An arginine stood out on this target's binding surface: in the starting design, two leucines and a tyrosine of the binder lay against it while an aspartate paired with its charge. The target was a DNA-binding helix-turn-helix protein from Mycolicibacterium, possibly a single domain of it, and the binder was an 84-residue helical minibinder. All structures and outcomes here came from computational prediction, and none was measured.

Target sequence: MATLAIDRLTEAEAARVASLEELKAILVDAENRDVKREEFSELFALSIRVLELDQESAAKLFKTSRPTISRWAAGLSAPHILGRPAVFRALRKVANDRLRQHTASVVDASA

Starting design: NEESEKEMEKILEELKKGGKEALKKYDEAARTGKPNSEKEYEILRLFLRYFKYFRKGKRSEGEEKQEAIEKSAEILDELKKLLN

Here is the predicted structure of the unmutated complex.
């Protein structure tokens, strides 16, 4: 099923799906270990780029301000260490939702 | 040994600088309004792989550390070519 669905994607869609799968795997690992501030900011910054989250959307997702999102991505601050796994879990959920949307789109188009 | 580990940490710091510069170039290109593309997602996937091996290098010791550094450096070189 999944392999056949991927075969019907355009090259750009296949590349996006591949990047989302890679990000998801990295986030699963990150939410299950202690991620220090510098690594948090690097992963957070890459995540919002791959997920195409603007600052406003990210601020709503994490119930914080746009300047705080910017500071997290720049490594100038980070959420409390106890809150970092929840951030990664929320990002992983967004990645999953994006992947489900791609799968649903492909199925609808081929129906 | 200690000398080899110190040398590997020095290389990791240079890789960190290179990765930050590459990401800055990506952001500047994206800011010019270039559309989504296969190339853009390929670049982002390479950044994810680069990040993974860079961090594995930071966490590891000995041969595993050396291998992670080499992989991270190869990916960074490819990123630089794609972003030139």
């Amino acid at each position: 099923m999944a392999t056949l669905a991927i075969d019907r994607l355009t090259e750009a869609e296949a590349a996006r799906v591949a990047s989302l799968e890679e990000l998801k795997a990295i986030l699963v690992d990150a939410e299950n270990r202690d991620v220090k501030r510098e690594e948090f900011s690097e992963l957070f910054a890459l995540s919002i780029r791959v997920l195409e989250l603007d600052q406003e959307s990210a601020a709503k997702l994490f119930k914080t301000s746009r300047p705080t999102i910017s500071r997290w991505a720049a490594g100038l601050s980070a959420p409390h260490i106890l809150g970092r796994p929840a951030v990664f879990r929320a990002l992983r959920k967004v990645a999953n939702d994006r992947l489900r949307q791609h799968t649903a789109s492909v199925v609808d188009a081929s129906a | 040994n200690e000398e080899s580990e110190k040398e590997m940490e020095k290389i990791l710091e240079e890789l960190k600088k290179g990765g930050k510069e590459a990401l800055k170039k990506y952001d500047e290109a994206a800011r010019t309004g270039k559309p989504n593309s296969e190339k853009e997602y390929e670049i982002l996937r390479l950044f994810l792989r680069y990040f993974k091996y860079f961090r594995k290098g930071k966490r590891s010791e000995g041969e595993e550390k050396q291998e992670a550094i080499e992989k991270s450096a190869e990916i960074l070189d490819e990123l630089k070519k794609l972003l030139n």

That arginine was target R49. Near it, target L23, I26, L43, L46 and V50 formed a nonpolar patch bordered by glutamates. Binder helix 2 ran across this surface, with helix 1 alongside. Each mutant was compared with the baseline, the best design up to that point.

## Mutant 1: E38A

E38A, in binder helix 2, was predicted to strengthen binding. The glutamate had rested against target E11 and A12, placing its negative charge close to that of E11. Alanine still touched E11 but carried no charge, so relief from repulsion was the likely benefit. The substitution entered the baseline.

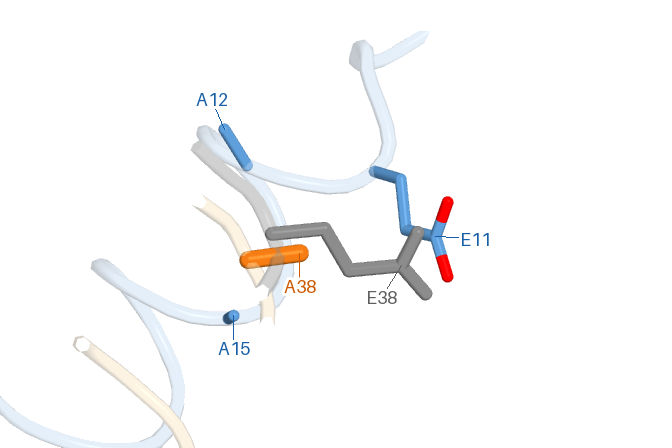
Binder E38A beside target E11, A12 and A15, with the old side chain in gray, the new one in orange and target residues in blue. These views use one predicted model apiece and draw its polar contacts as dashes; some don't hold up in repeat predictions, and the text doesn't count them.

## Mutant 2: R45E and R59A

R45E with R59A, both in helix 2, left the modelled interaction about as strong as before. Binder R45 had lain against target A18, S19 and E22, whereas glutamate reached only A18. Alanine at 59 removed a positive charge from the vicinity of target R33. A loss and a gain may have cancelled, or neither may have mattered much. The pair was not kept.

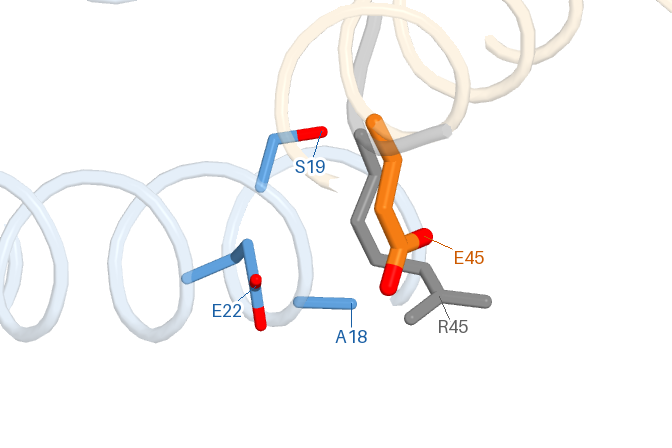
Binder R45E with target A18, S19 and E22.

## Mutant 3: Y41E and R59H

With Y41E and R59H in helix 2, the modelled interaction got much weaker. Binder Y41 had covered target A15 and R16 and hydrogen-bonded to E52. Glutamate formed a salt bridge with R16 and a hydrogen bond to S19, but it left A15 and brought a like charge near E52. Binder H59 had no lasting contact with the target. The missing ring and the new repulsion were plausible causes, although the substitutions were not separated.

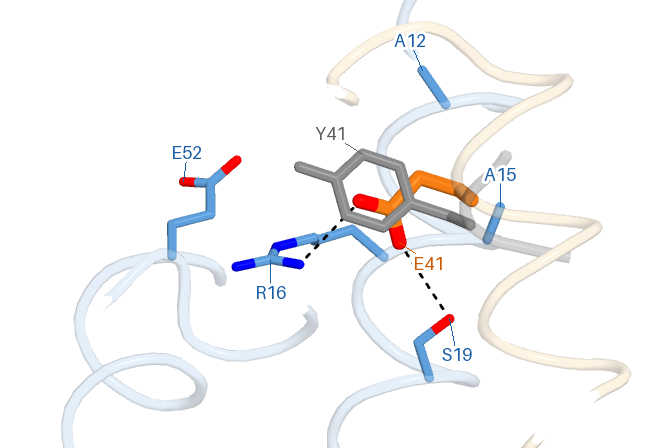
Binder Y41E with target A12, A15, R16, S19 and E52.

## Mutant 4: L44Y

L44Y was predicted to weaken binding. Tyrosine met the same target residues as the helix 2 leucine, R49 and V50. Elsewhere, binder Y26 lost touch with target R49 and binder R55 lost its salt bridge to target E42, though new hydrogen bonds appeared at binder N36 and Y41. The larger ring may have fitted the space poorly and shifted the surrounding interface.

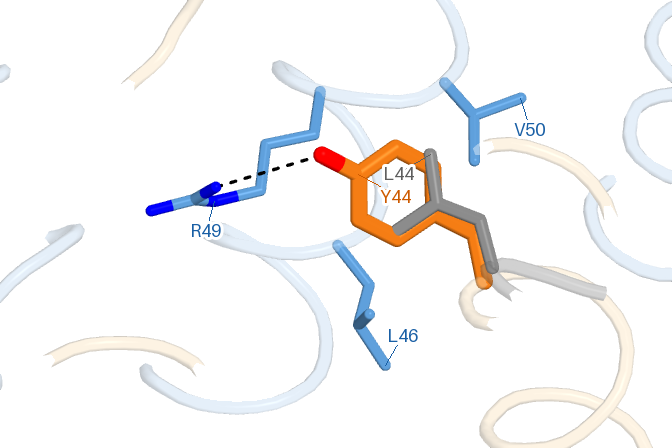
Binder L44Y with target L46, R49 and V50.

## Mutant 5: L48R

L48R made the modelled interaction far weaker. Binder L48 had sat in the middle of the helix 2 face, against target E22, L23, I26 and L46. The mutant could not be placed reliably on the target, so its contacts were unknown. Burying a charge among mostly nonpolar side chains is costly, which probably outweighed any attraction to E22.

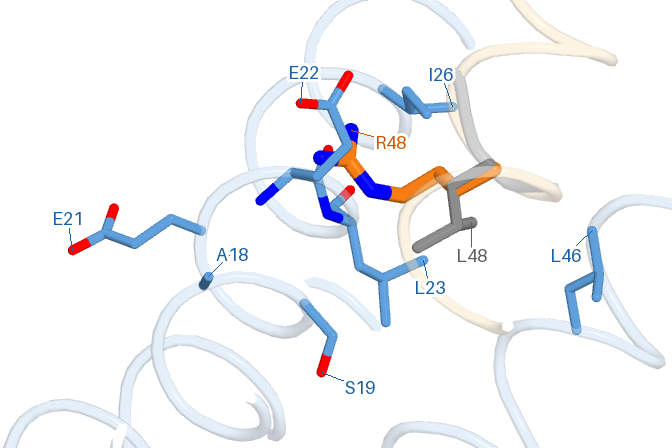
Binder L48R laid onto the earlier design's pose, among target residues including E22, L23, I26 and L46.

## Mutant 6: S37M and Y41T

Together, S37M and Y41T were predicted to weaken binding greatly. Binder S37, in the loop before helix 2, had only grazed target A12, while Y41 had engaged A15, R16 and E52. The prediction gave no dependable arrangement for the new complex. Threonine is too short to span the tyrosine's partners and is less suited to a helix, making it the likelier cause, but methionine could not be excluded.

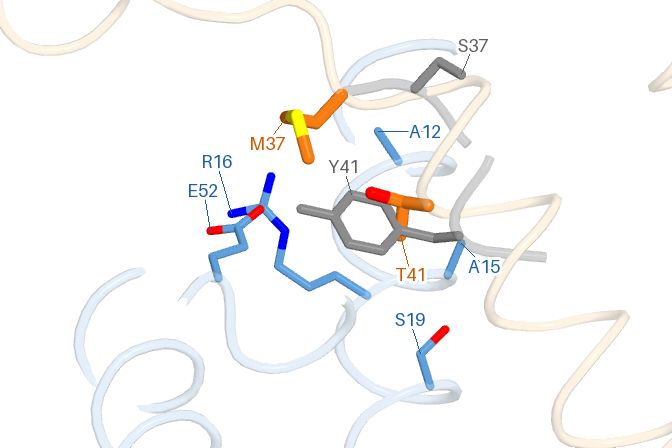
Binder Y41T and S37M with target A12, A15, R16, S19 and E52.

## Mutant 7: F47W

F47W had no clear effect on predicted binding. Either ring at this helix 2 position leaned on target L46, and tryptophan found no further partner, while binder Y26 lost its contact with target R49. The position appeared to have room for a larger aromatic without rewarding it, and phenylalanine stayed.

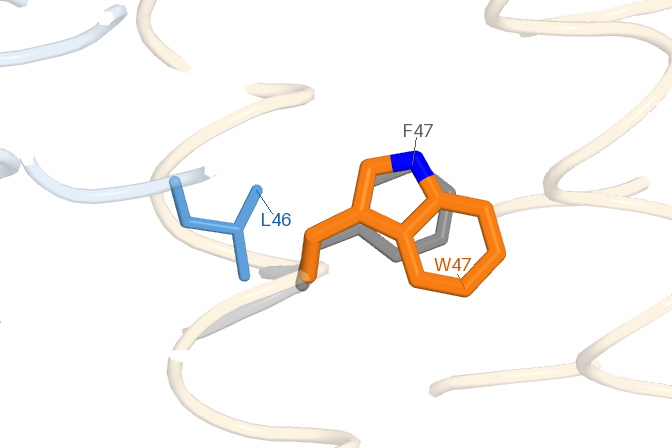
Binder F47W with target L46.

## Mutant 8: Y41F and R49F

The modelled interaction got weaker with Y41F and R49F in helix 2. Binder F41 still covered target A15 and R16, and its backbone hydrogen-bonded to S19, but without a hydroxyl it lost the bond to E52. Binder F49 touched target E22 as the arginine had, now with no positive charge to offer. Each substitution removed a polar group suited to an acidic neighbor, so either could have been responsible.

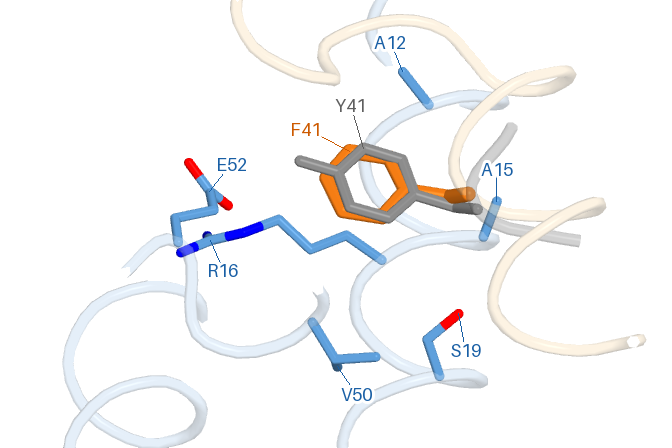
Binder Y41F with target residues including A15, R16, S19 and E52.

## Mutant 9: R49H

On its own, binder R49H was predicted to weaken binding. Histidine kept the contact with target E22 and added a hydrogen bond to it, but binder K52 lost its salt bridge to that glutamate and binder R45 lost contact with it too. Histidine is mostly neutral, so this result, like the phenylalanine mutant, was consistent with a preference for a long, positive side chain here.

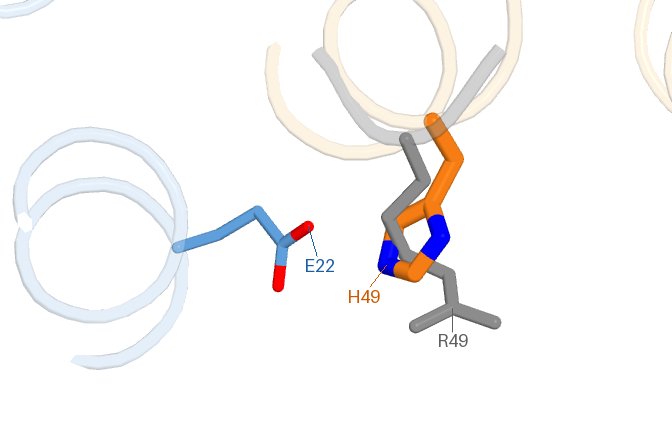
Binder R49H with target E22.

## Mutant 10: R45E and L48M

Combining R45E with L48M left predicted binding essentially unchanged. Binder M48 stayed against target E22, L23 and I26, trading L46 for S19 and V50. Binder E45 put a like charge near target E22, which lost its contacts with binder R49 and K52. Methionine seemed an acceptable nonpolar stand-in for leucine, though its own effect was not isolated. Neither substitution was carried forward.

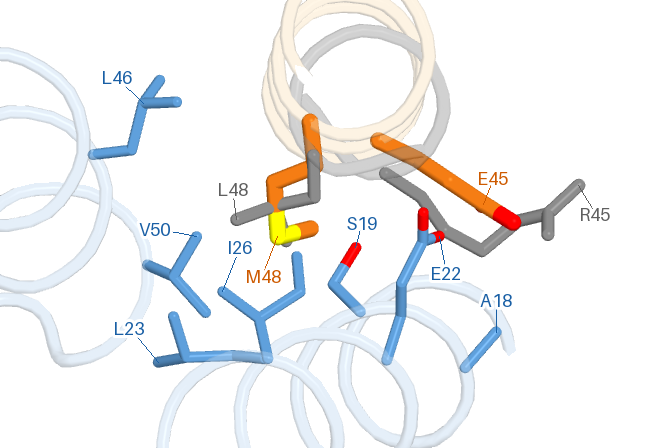
Binder L48M and R45E with target residues including S19, E22, L23, I26 and V50.

## Mutant 11: L48H

For L48H, the modelled interaction got much weaker. The leucine's contacts with target E22, L23, I26 and L46 had no counterpart to inspect, because the binder's placement became uncertain. A rigid, polar ring probably suited this patch poorly. Alongside the arginine and methionine mutants, this pointed to a need for a nonpolar side chain at binder position 48.

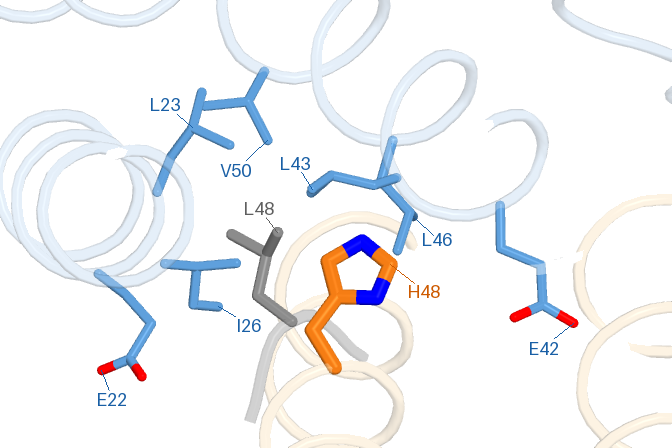
Binder L48H laid onto the earlier design's pose, among target residues including E22, L23, I26 and L46.

## Mutant 12: G19F

G19F, in binder helix 1, was predicted to strengthen binding. Glycine had made no consistent contact, whereas phenylalanine reached target E42 and L46. Binder N36 also gained hydrogen bonds to the target's R49 backbone and to E52, while some packing around target E22 was lost. The ring probably filled a gap at the edge of the nonpolar patch, and replacing glycine may also have steadied the helix. The baseline now carried E38A and G19F.

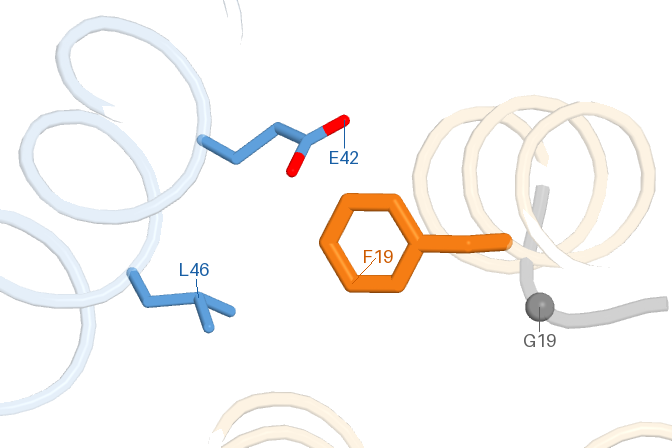
Binder G19F with target E42 and L46.

## Mutant 13: L44E

L44E was predicted to weaken binding sharply. Glutamate kept the leucine's contact with target V50 and hydrogen-bonded to S19, but it left target R49 and formed no salt bridge with it. Binder N36 also lost its hold on target R49 and E52. This spot seemed to need nonpolar packing against the arginine's side chain more than an opposite charge.

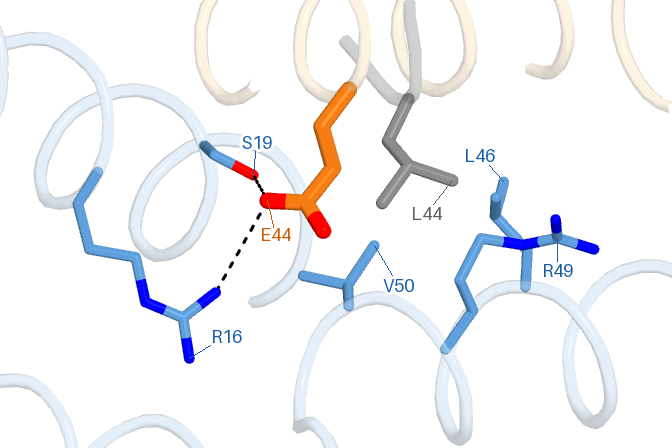
Binder L44E with target R16, S19, L46, R49 and V50.

## Mutant 14: L44V

The modelled interaction got far weaker with L44V. Valine touched target V50 but no longer reached R49, and the binder's N36 contacts again disappeared. Being nonpolar was apparently not enough. With tyrosine bulkier, glutamate charged and valine shorter, leucine seemed to offer the best match of size and chemistry.

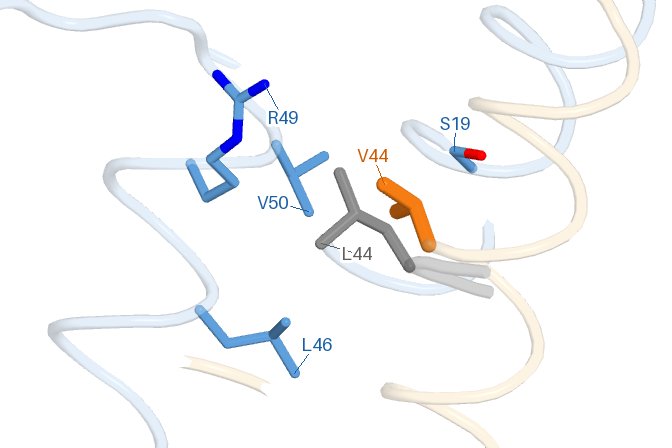
Binder L44V with target S19, L46, R49 and V50.

## Mutant 15: R45D

R45D made little difference to predicted binding. In this baseline, binder R45 lay against target A18 and S19 and formed a salt bridge with E22, whereas aspartate only brushed them. Binder K16 switched its salt bridge from target E38 to E42, and binder L23 gained contact with target E42 and L46. As in the R45E mutants, the arginine appeared dispensable, but the substitution was not adopted.

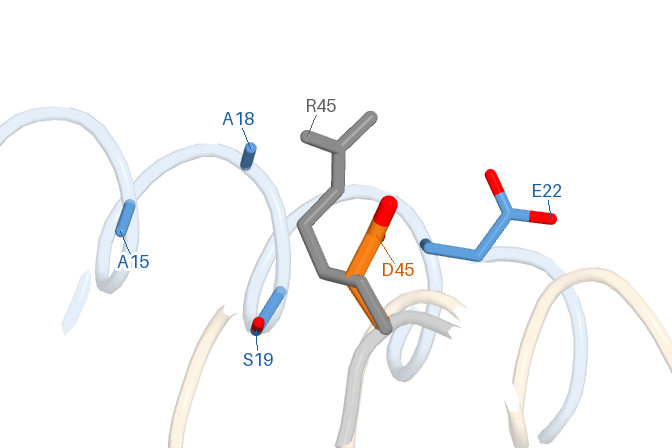
Binder R45D with target A15, A18, S19 and E22.

## Mutant 16: N36K and R45V

With N36K and R45V, the modelled interaction got stronger. In the binder loop, lysine gave up the asparagine's hydrogen bonds but stayed against target E52, whose charge it complements. Binder V45 kept the packing on target A18 and S19. Its salt bridge to E22 was gone, but binder K52 formed one instead, and binder L48 and R49 regained contact with that glutamate. Binder Y41 lost its contacts with target S19 and V50.

A compact side chain at 45 may have left its neighbors more room around E22, although neither substitution could be credited alone. Both joined the baseline.

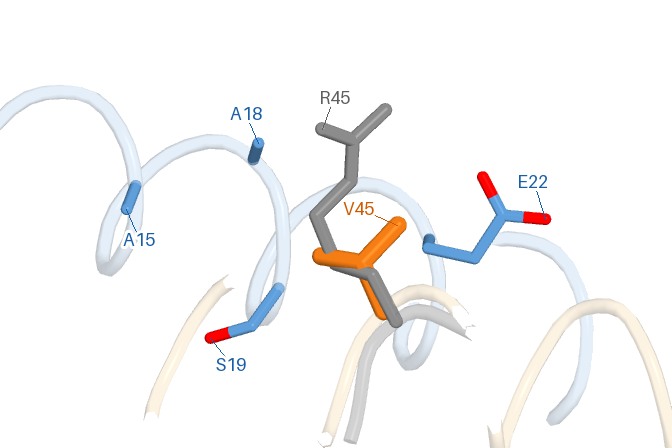
Binder R45V with target A15, A18, S19 and E22.

## Mutant 17: L23I

Predicted binding held about level with L23I in binder helix 1. Isoleucine lay against target R49 just as leucine had. Binder K16 lost its packing against target E38, and binder F19 against L46, with no evident cost. Either isomer seemed adequate, and leucine was retained.

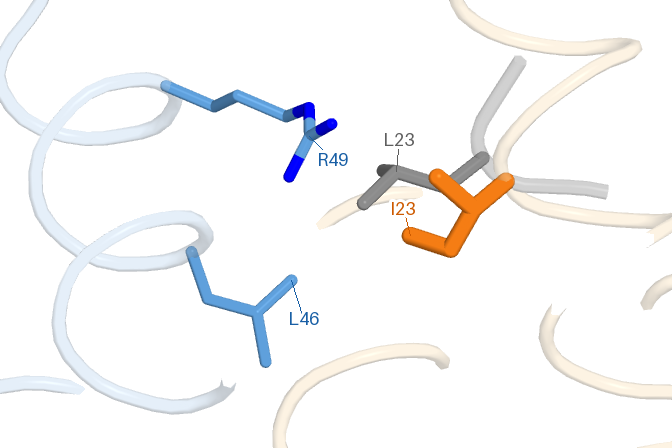
Binder L23I with target L46 and R49.

## Mutant 18: L23I and L82K

L23I paired with L82K left the modelled interaction much the same. The contacts changed as they had for L23I alone. Binder position 82, in helix 3, did not engage the target as either leucine or lysine, which probably explained why it added nothing. The baseline stood.

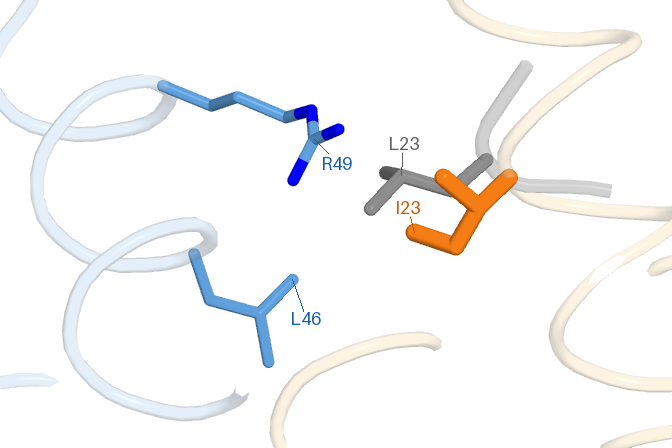
Binder L23I, from the double mutant, with target L46 and R49.

## Mutant 19: R55S

R55S was predicted neither to strengthen nor to weaken binding appreciably. In helix 2, the arginine had formed salt bridges with target E38 and E42 and rested on E39. Serine instead hydrogen-bonded to target R33 and E39, and binder R59 came against R33. These contacts may have compensated, or the salt bridges may have contributed little, as is common near water. Arginine remained.

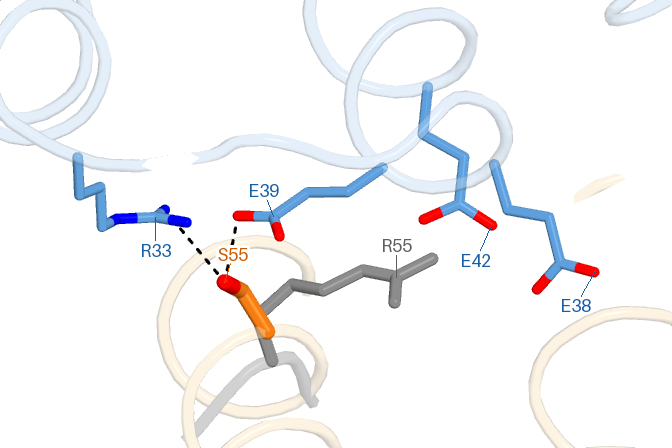
Binder R55S with target R33, E38, E39 and E42.

## The final design

The best design overall was mutant 16, carrying G19F, N36K, E38A and R45V. It was predicted to bind far more strongly than the starting design, and its interface was modelled with confidence.

Final sequence: NEESEKEMEKILEELKKGFKEALKKYDEAARTGKPKSAKEYEILVLFLRYFKYFRKGKRSEGEEKQEAIEKSAEILDELKKLLN

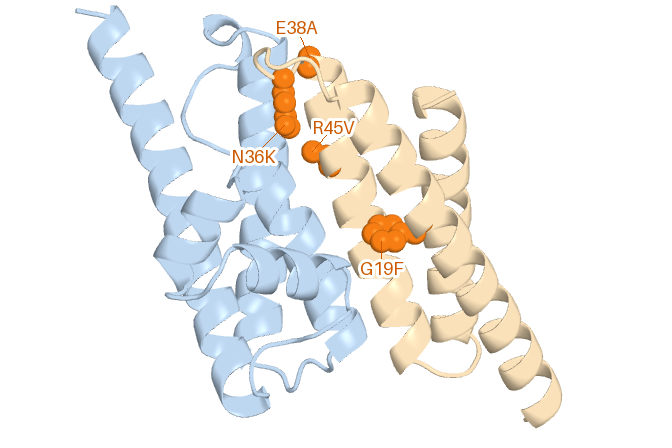
The final complex, with the target in pale blue, the binder in pale orange and the side chains that differ from the start as orange spheres.

## What the target wanted

The predictions favored a closely fitted nonpolar core on binder helix 2: leucine at 44 against target R49 and V50, and leucine or perhaps methionine at 48 against target L23 and I26. An aromatic at binder 47 and an added phenylalanine at 19 covered target L46. Binder F51 also spanned the patch, and binder Y26 and D27 met target R49, but these were never substituted.

Around that core, the predictions favored tyrosine at binder 41, though it was only changed in pairs, arginine at binder 49 facing target E22, and a small neutral residue at binder 38 beside target E11. Lysine at binder 36 and valine at 45 were favored together, while binder positions 23, 45, 55 and 82 tolerated the alternatives tried.

The changes to avoid were charged or polar side chains in the core, a shorter or bulkier residue at binder 44, loss of the ring at 41, and an acid next to target E11. New hydrogen bonds or salt bridges did not rescue predicted binding where the packing at 41 or 44 had been lost.